# Computed mutants of a nanobody against NlpE

The target is the copper resistance protein NlpE from Capnocytophaga.

Target sequence: MKKILLASVALVLASCGDKAPYEGTYEGTFPCADCDGINVNLTIGKDTYTSEEVMNELTDEDNGKVSYDAQNKVLTLTSEKENGKIQQYQVKEDGSIVFLDEGKEITGTLASYYILKKK

Starting nanobody: QVQLVESGGGLVQAGGSLRLSCAVSGRTLRYPTTGWFRQAPGKEREFVAGISWSGRNTYVADSAKGRFTISRDNAKNSVYLQMDSLKPEDTALYYCAAGGNVVGENVGLLSLWDYWGQGTQVTVSS

Every structure and every binding effect described here was computed from models, and none was measured in a laboratory.

1. The first mutant carried p.Leu109Gly. Leu109, numbered sequentially along the chain, sits in CDR3 of the binder, where it packed against Asp101 and Ile106 of the target. The change is predicted to destabilize the complex, so the starting design remained the incumbent. Gly109 kept only a marginal contact with Asp101, although the neighbouring binder residue Leu110 now packed against the target's Glu102. The likely reason is size: glycine has no side chain with which to replace leucine's greasy surface.

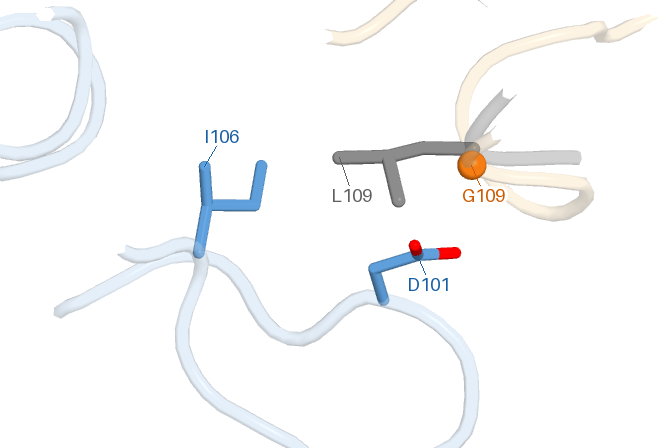
Close-up of p.Leu109Gly with the target's Asp101 and Ile106; the old side chain is gray, the new one orange and the target's residues blue. Only one of the repeated predictions is pictured each time, with dashes for its possible hydrogen bonds; only those that persist from model to model count as bonds in the text.

2. Next came p.Glu105Thr, also in CDR3. The Glu105 side chain hydrogen-bonded to the target's Thr109 and to the backbone of Thr109 and Leu110, and it packed on both residues. Predicted affinity fell sharply, and the incumbent stayed. The model gave no reliable placement for the mutant, so its new contacts cannot be read. Threonine is shorter and uncharged, and it probably could not replace that set of hydrogen bonds.

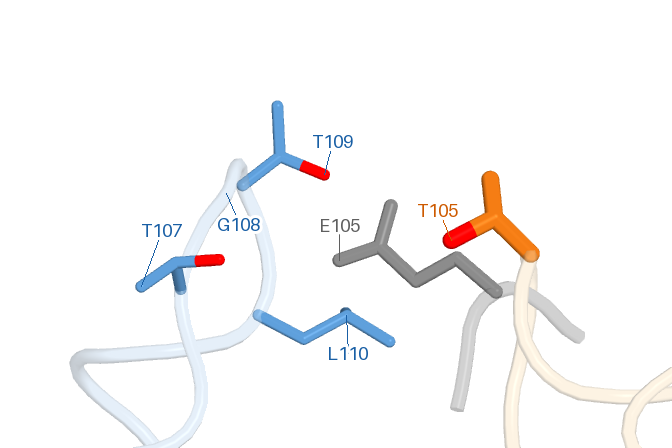
Close-up of p.Glu105Thr with the target's Thr107, Gly108, Thr109 and Leu110.

3. The third mutant tested p.Asn101Ser. Asn101, near the start of CDR3, packed on Phe30 and Pro31 of the target, while its backbone hydrogen-bonded to the target's Tyr114. This change is predicted to be severely damaging, and the incumbent was kept. Again the pose was too uncertain to interpret. Serine is smaller but still polar, and the contacts alone do not explain so large a drop.

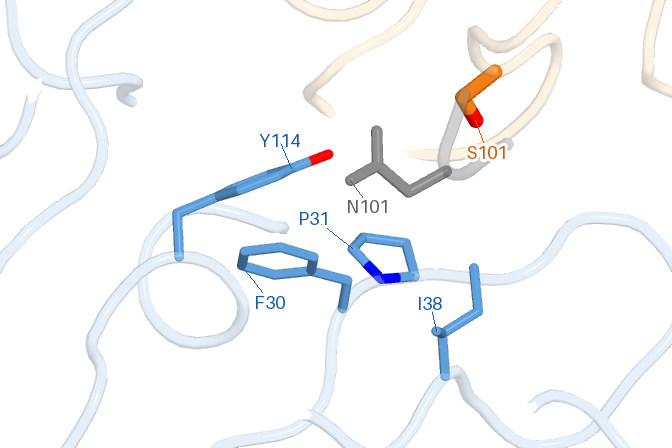
Close-up of p.Asn101Ser, laid onto the earlier design's pose, with the target's Phe30, Pro31, Ile38 and Tyr114.

4. At the far end of CDR3, p.Tyr115Pro replaced a tyrosine that hydrogen-bonded to Glu82 of the target. The mutant is a far poorer predicted binder, leaving the incumbent in place. The model did not settle on a trustworthy arrangement. Proline cannot offer tyrosine's hydroxyl group, and its rigid ring may also have disturbed the loop, though the prediction does not show which mattered.

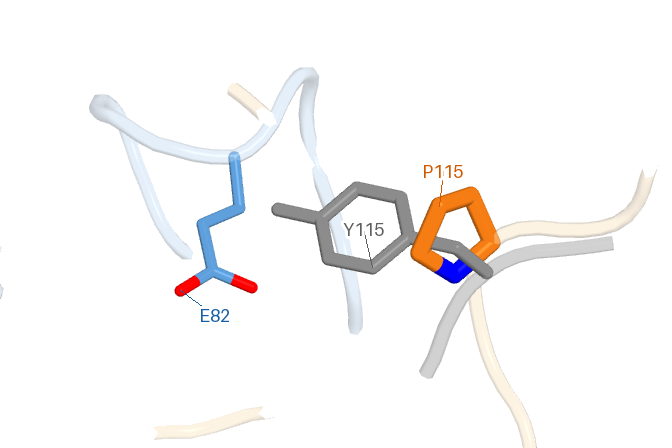
Close-up of p.Tyr115Pro with the target's Glu82.

5. Two changes were then made together: p.Ser54Tyr + p.Leu109Trp. Ser54, in CDR2, hydrogen-bonded to the target's Asp34 through both its backbone and its side chain; Leu109 packed on Asp101 and Ile106. The pair is predicted to destabilize the complex strongly, and the incumbent did not change. No dependable pose emerged. Both new side chains are much bulkier, so crowding is a reasonable suspicion, but the blame cannot be divided between them.

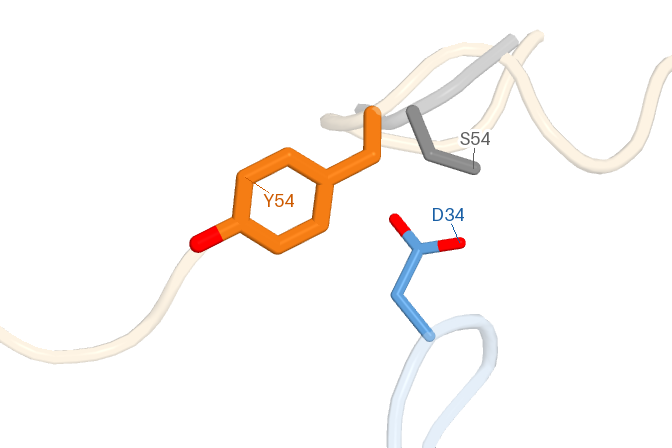
Close-up of p.Ser54Tyr with the target's Asp34.

6. In p.Gly100Arg, a CDR3 glycine that only grazed Pro31 and Ile38 of the target gave way to a long, positively charged side chain. The change is predicted to stabilize the complex, and this mutant became the incumbent. Arg100 formed a salt bridge with the target's Glu53 and packed against it. Around it, the binder's Arg30 gave up its own bridge to Glu53, and both Arg27 and Arg30 gained one to Glu82. Ser111 lost its packing on Phe99 and its hydrogen bond to the backbone of Glu102. Opposite charge is the likely source of the gain.

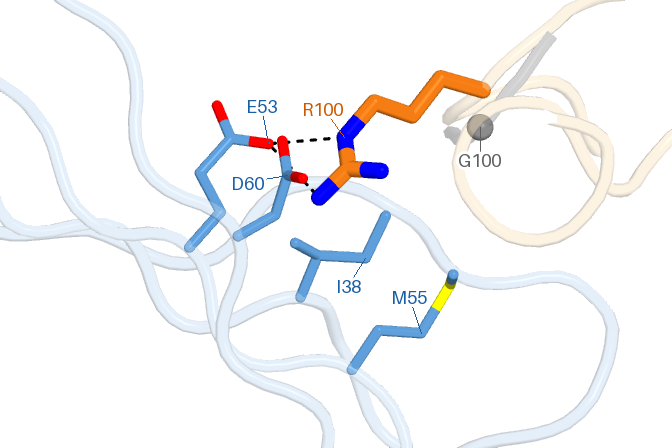
Close-up of p.Gly100Arg with the target's Ile38, Glu53, Met55 and Asp60.

7. Building on Arg100, the next mutant combined p.Pro32Arg + p.Ser52Asn. Pro32, in CDR1, packed on the target's Met55; Ser52, in CDR2, hydrogen-bonded to Asp34. The pair is expected to help, and it was carried forward as the new incumbent. Arg32 formed a salt bridge with Asp60, while Asn52 kept the hydrogen bond to Asp34 and also packed on it. The binder's Arg30 moved from Asp60 and Glu82 to Glu57 and Leu58, and Tyr31 now packed on Asp34. An added positive charge among acidic residues probably contributed, but neither change was tested alone.

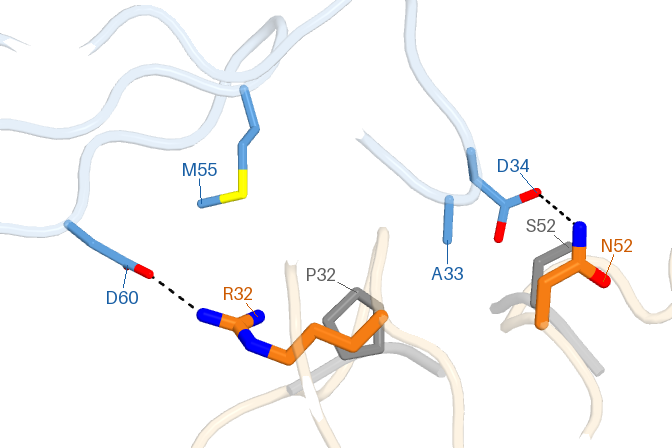
Close-up of p.Pro32Arg and p.Ser52Asn with the target's Ala33, Asp34, Met55 and Asp60.

8. The mutant p.Arg100Gly + p.Glu105Met took position 100 back to glycine and altered Glu105 again. Arg100 bridged to the target's Glu53 and packed on Ile38, though it also lay near the like-charged Lys85. Glu105 still held its hydrogen bonds to Thr109 and to the backbone of Thr109 and Leu110. Predicted affinity fell by a large margin, so the incumbent stood. Gly100 made only glancing contacts, and Met105 packed on Leu110 without any hydrogen bond. Losing charge at one site and polarity at the other fits the result, but their shares are unknown.

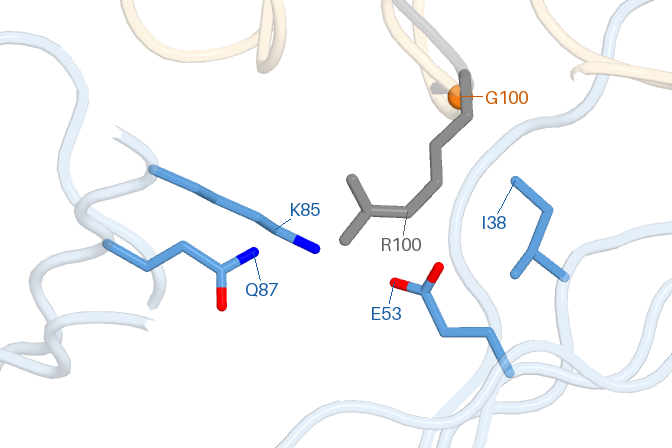
Close-up of p.Arg100Gly with the target's Ile38, Glu53, Lys85 and Gln87.

9. Attention then turned to CDR1 with p.Arg27Gly + p.Tyr31Ser. Arg27 made salt bridges with the target's Asp60 and Glu82. Tyr31 packed across Asp34, Cys35, Met55, Asn56, Glu57 and Leu58, and hydrogen-bonded to Asn56 and Glu57. Together the changes are predicted to be highly damaging, and the incumbent was retained. Gly27 had no steady contact with the target and Ser31 touched only Met55. Arg100 picked up a bridge to Asp60, but Arg30 and Arg32 lost theirs to Glu57 and Asp60. The likely cause is the combined loss of a charge and a large aromatic surface.

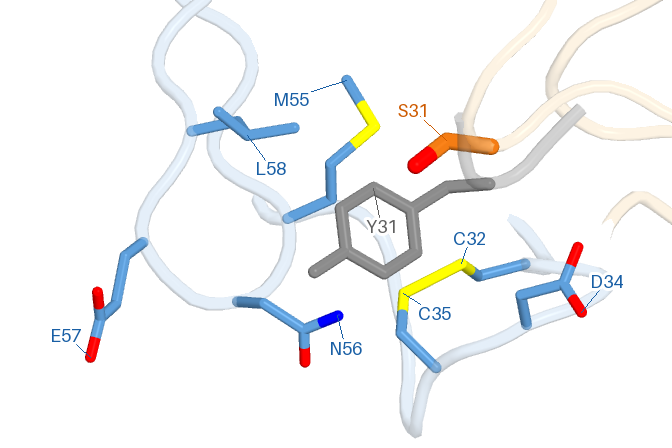
Close-up of p.Tyr31Ser with the target's Cys32, Asp34, Cys35, Met55, Asn56, Glu57 and Leu58.

10. The next mutant joined p.Arg56Ala in CDR2 with p.Ser111Leu in CDR3. Arg56 formed a salt bridge with the target's Asp34. Ser111 packed on Phe99 and Asp101, and hydrogen-bonded to Asp101 and to the backbone of Glu102. The mutant is a poorer predicted binder, and the incumbent held. Ala56 reached nothing steadily; Leu111 kept the packing and its backbone hydrogen bond to Asp101, but not the side-chain hydrogen bonds. Both changes removed polar interactions, which may explain the loss without showing which counted more.

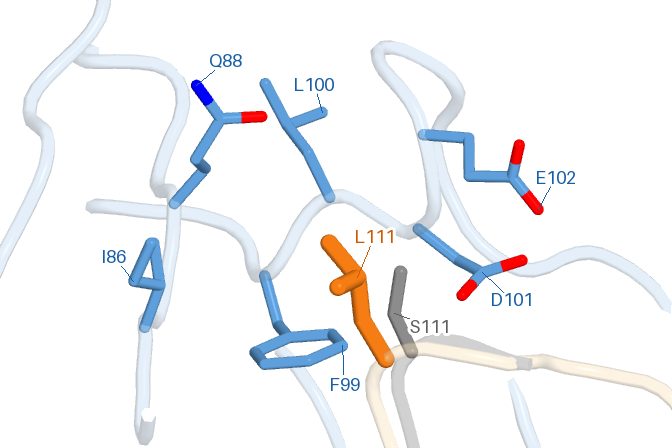
Close-up of p.Ser111Leu with the target's Ile86, Gln88, Phe99, Leu100, Asp101 and Glu102.

11. Late in CDR3, p.Leu112Glu + p.Tyr115Gly replaced two neighbours of Ser111 and Asp114. Leu112 packed on the target's Phe99, Ile106 and Tyr114, while Tyr115 now made only slight contact with Glu82. The pair is predicted to destabilize the complex greatly, so the incumbent remained. The model offered no clear pose. A charged glutamate is poorly suited to the greasy surroundings of Leu112, which is a plausible cause, though the glycine cannot be excluded.

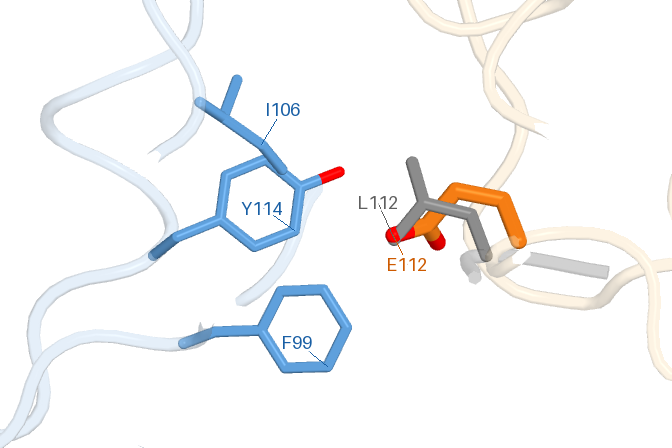
Close-up of p.Leu112Glu with the target's Phe99, Ile106 and Tyr114.

12. A milder swap followed: p.Leu110Met. Leu110, in CDR3, packed on Glu102 of the target, and its backbone hydrogen-bonded to Asp101. The change is predicted to be tolerated, with affinity about level, and the incumbent was kept. Met110 preserved both contacts. Leucine and methionine are both hydrophobic and similar in size, which probably accounts for the near-equivalence.

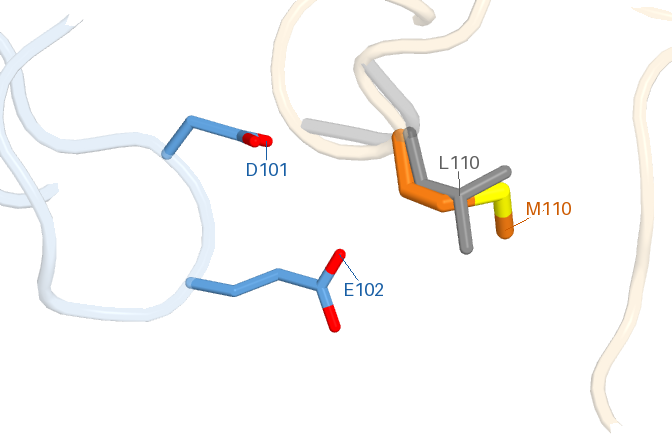
Close-up of p.Leu110Met with the target's Asp101 and Glu102.

13. Position 101 returned with p.Asn101His. In the incumbent, Asn101 packed on the target's Pro31, and its backbone hydrogen-bonded to Tyr114. The histidine is expected to hurt, and the incumbent stayed. Yet His101 packed on Phe30, Pro31, Phe99 and Tyr114 and added a side-chain hydrogen bond to Tyr114. Elsewhere, Leu110 lost its contacts with Asp101 and Glu102, and Ser111 its packing on Phe99. Perhaps the larger ring gained local contact at the expense of its neighbours.

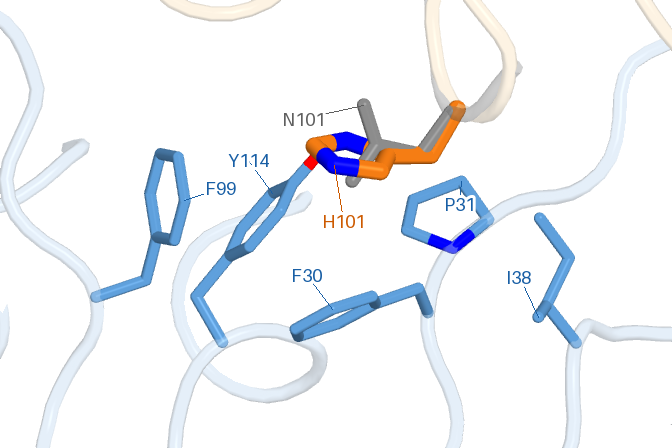
Close-up of p.Asn101His with the target's Phe30, Pro31, Ile38, Phe99 and Tyr114.

14. Position 101 changed once more in p.Leu29Phe + p.Asn101Gly. Leu29, in CDR1, had no steady contact with the target; Asn101 had its packing on Pro31 and its backbone hydrogen bond to Tyr114. The pair is predicted to be advantageous, and it became the incumbent. Phe29 still made no steady contact. Gly101 lost the packing but retained the backbone hydrogen bond, and the binder's Asn106 now packed on Leu110 of the target. The contacts do not explain the gain, nor which change produced it.

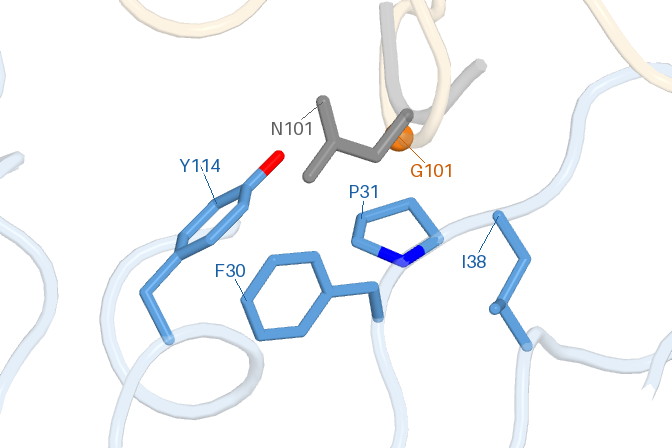
Close-up of p.Asn101Gly with the target's Phe30, Pro31, Ile38 and Tyr114.

15. Then came p.Arg30Ser + p.Gly104Lys. Arg30, in CDR1, formed a salt bridge with the target's Glu57 and packed on Leu58; Gly104, in CDR3, had no steady contact. Predicted affinity fell, leaving the incumbent unchanged. Ser30 merely brushed Met55 and Leu58, and Lys104 found no steady partner. Tyr31 also lost its contacts with Glu57, and Glu105 its hydrogen bond to Thr109. The missing positive charge at position 30 is a likely contributor, though the lysine's effect was not separated.

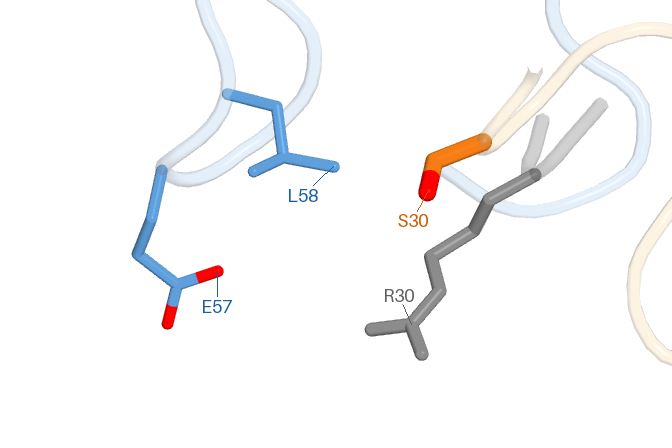
Close-up of p.Arg30Ser with the target's Glu57 and Leu58.

16. The last mutant was p.Asn52Tyr + p.Leu110Asn. Asn52 hydrogen-bonded to the target's Asp34 and packed on it; Leu110 packed on Glu102, with its backbone hydrogen-bonded to Asp101. The mutant is a much poorer predicted binder, and the incumbent stood. The whole pose shifted. Tyr52 packed on Ala33 instead of holding Asp34, and Asn110 hydrogen-bonded to Glu102. Arg30 lost its bridge to Glu57, and Tyr31 its packing on Cys32 and Asp34. Tyrosine's bulk may have displaced the loop, but the two changes cannot be told apart.

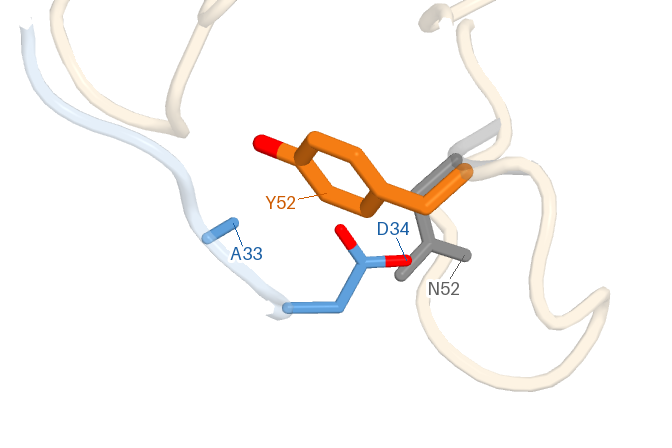
Close-up of p.Asn52Tyr with the target's Ala33 and Asp34.

The overall best design is therefore the p.Leu29Phe + p.Asn101Gly mutant, which also carries Arg32, Asn52 and Arg100. It is a far better predicted binder than the starting nanobody.

Final nanobody: QVQLVESGGGLVQAGGSLRLSCAVSGRTFRYRTTGWFRQAPGKEREFVAGINWSGRNTYVADSAKGRFTISRDNAKNSVYLQMDSLKPEDTALYYCAAGRGVVGENVGLLSLWDYWGQGTQVTVSS

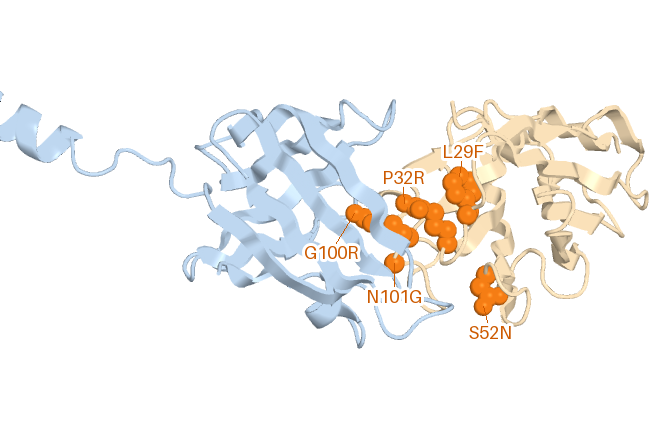
The whole final complex, with the target pale blue, the binder pale orange and the side chains that differ from the start shown as orange spheres.

## What this target wants from a binder

The predictions favor positive charge facing the target's acidic residues. Arginine at position 100, opposite Glu53, has the clearest support because it helped when added alone. Arginines at 27, 30 and 32 pair with Asp60 or Glu57 in the final model, but each was tested only alongside another change. Tyr31 offers broad contact beside them, with the same caveat.

Around Asp34, small polar side chains at 52 and 54 look suitable; the mutants with tyrosine there fared badly, though always with a second change.

In CDR3, position 105 favors glutamate, whose hydrogen bonds neither threonine nor methionine reproduced. Position 109 favors leucine over glycine, and 110 accepts leucine or methionine. Leucine at 112 and serine at 111 fit their surroundings, although their replacements were never isolated. Tyrosine at 115 is clearly preferred to proline. Position 101 is harder to read: serine and histidine were each predicted to hurt, while glycine came with a gain shared with Phe29.

The changes to avoid are those that strip away arginines near the acidic residues, remove Glu105's hydrogen bonds, or hollow out the greasy contact at Leu109. A new contact is not enough by itself, as histidine at 101 showed.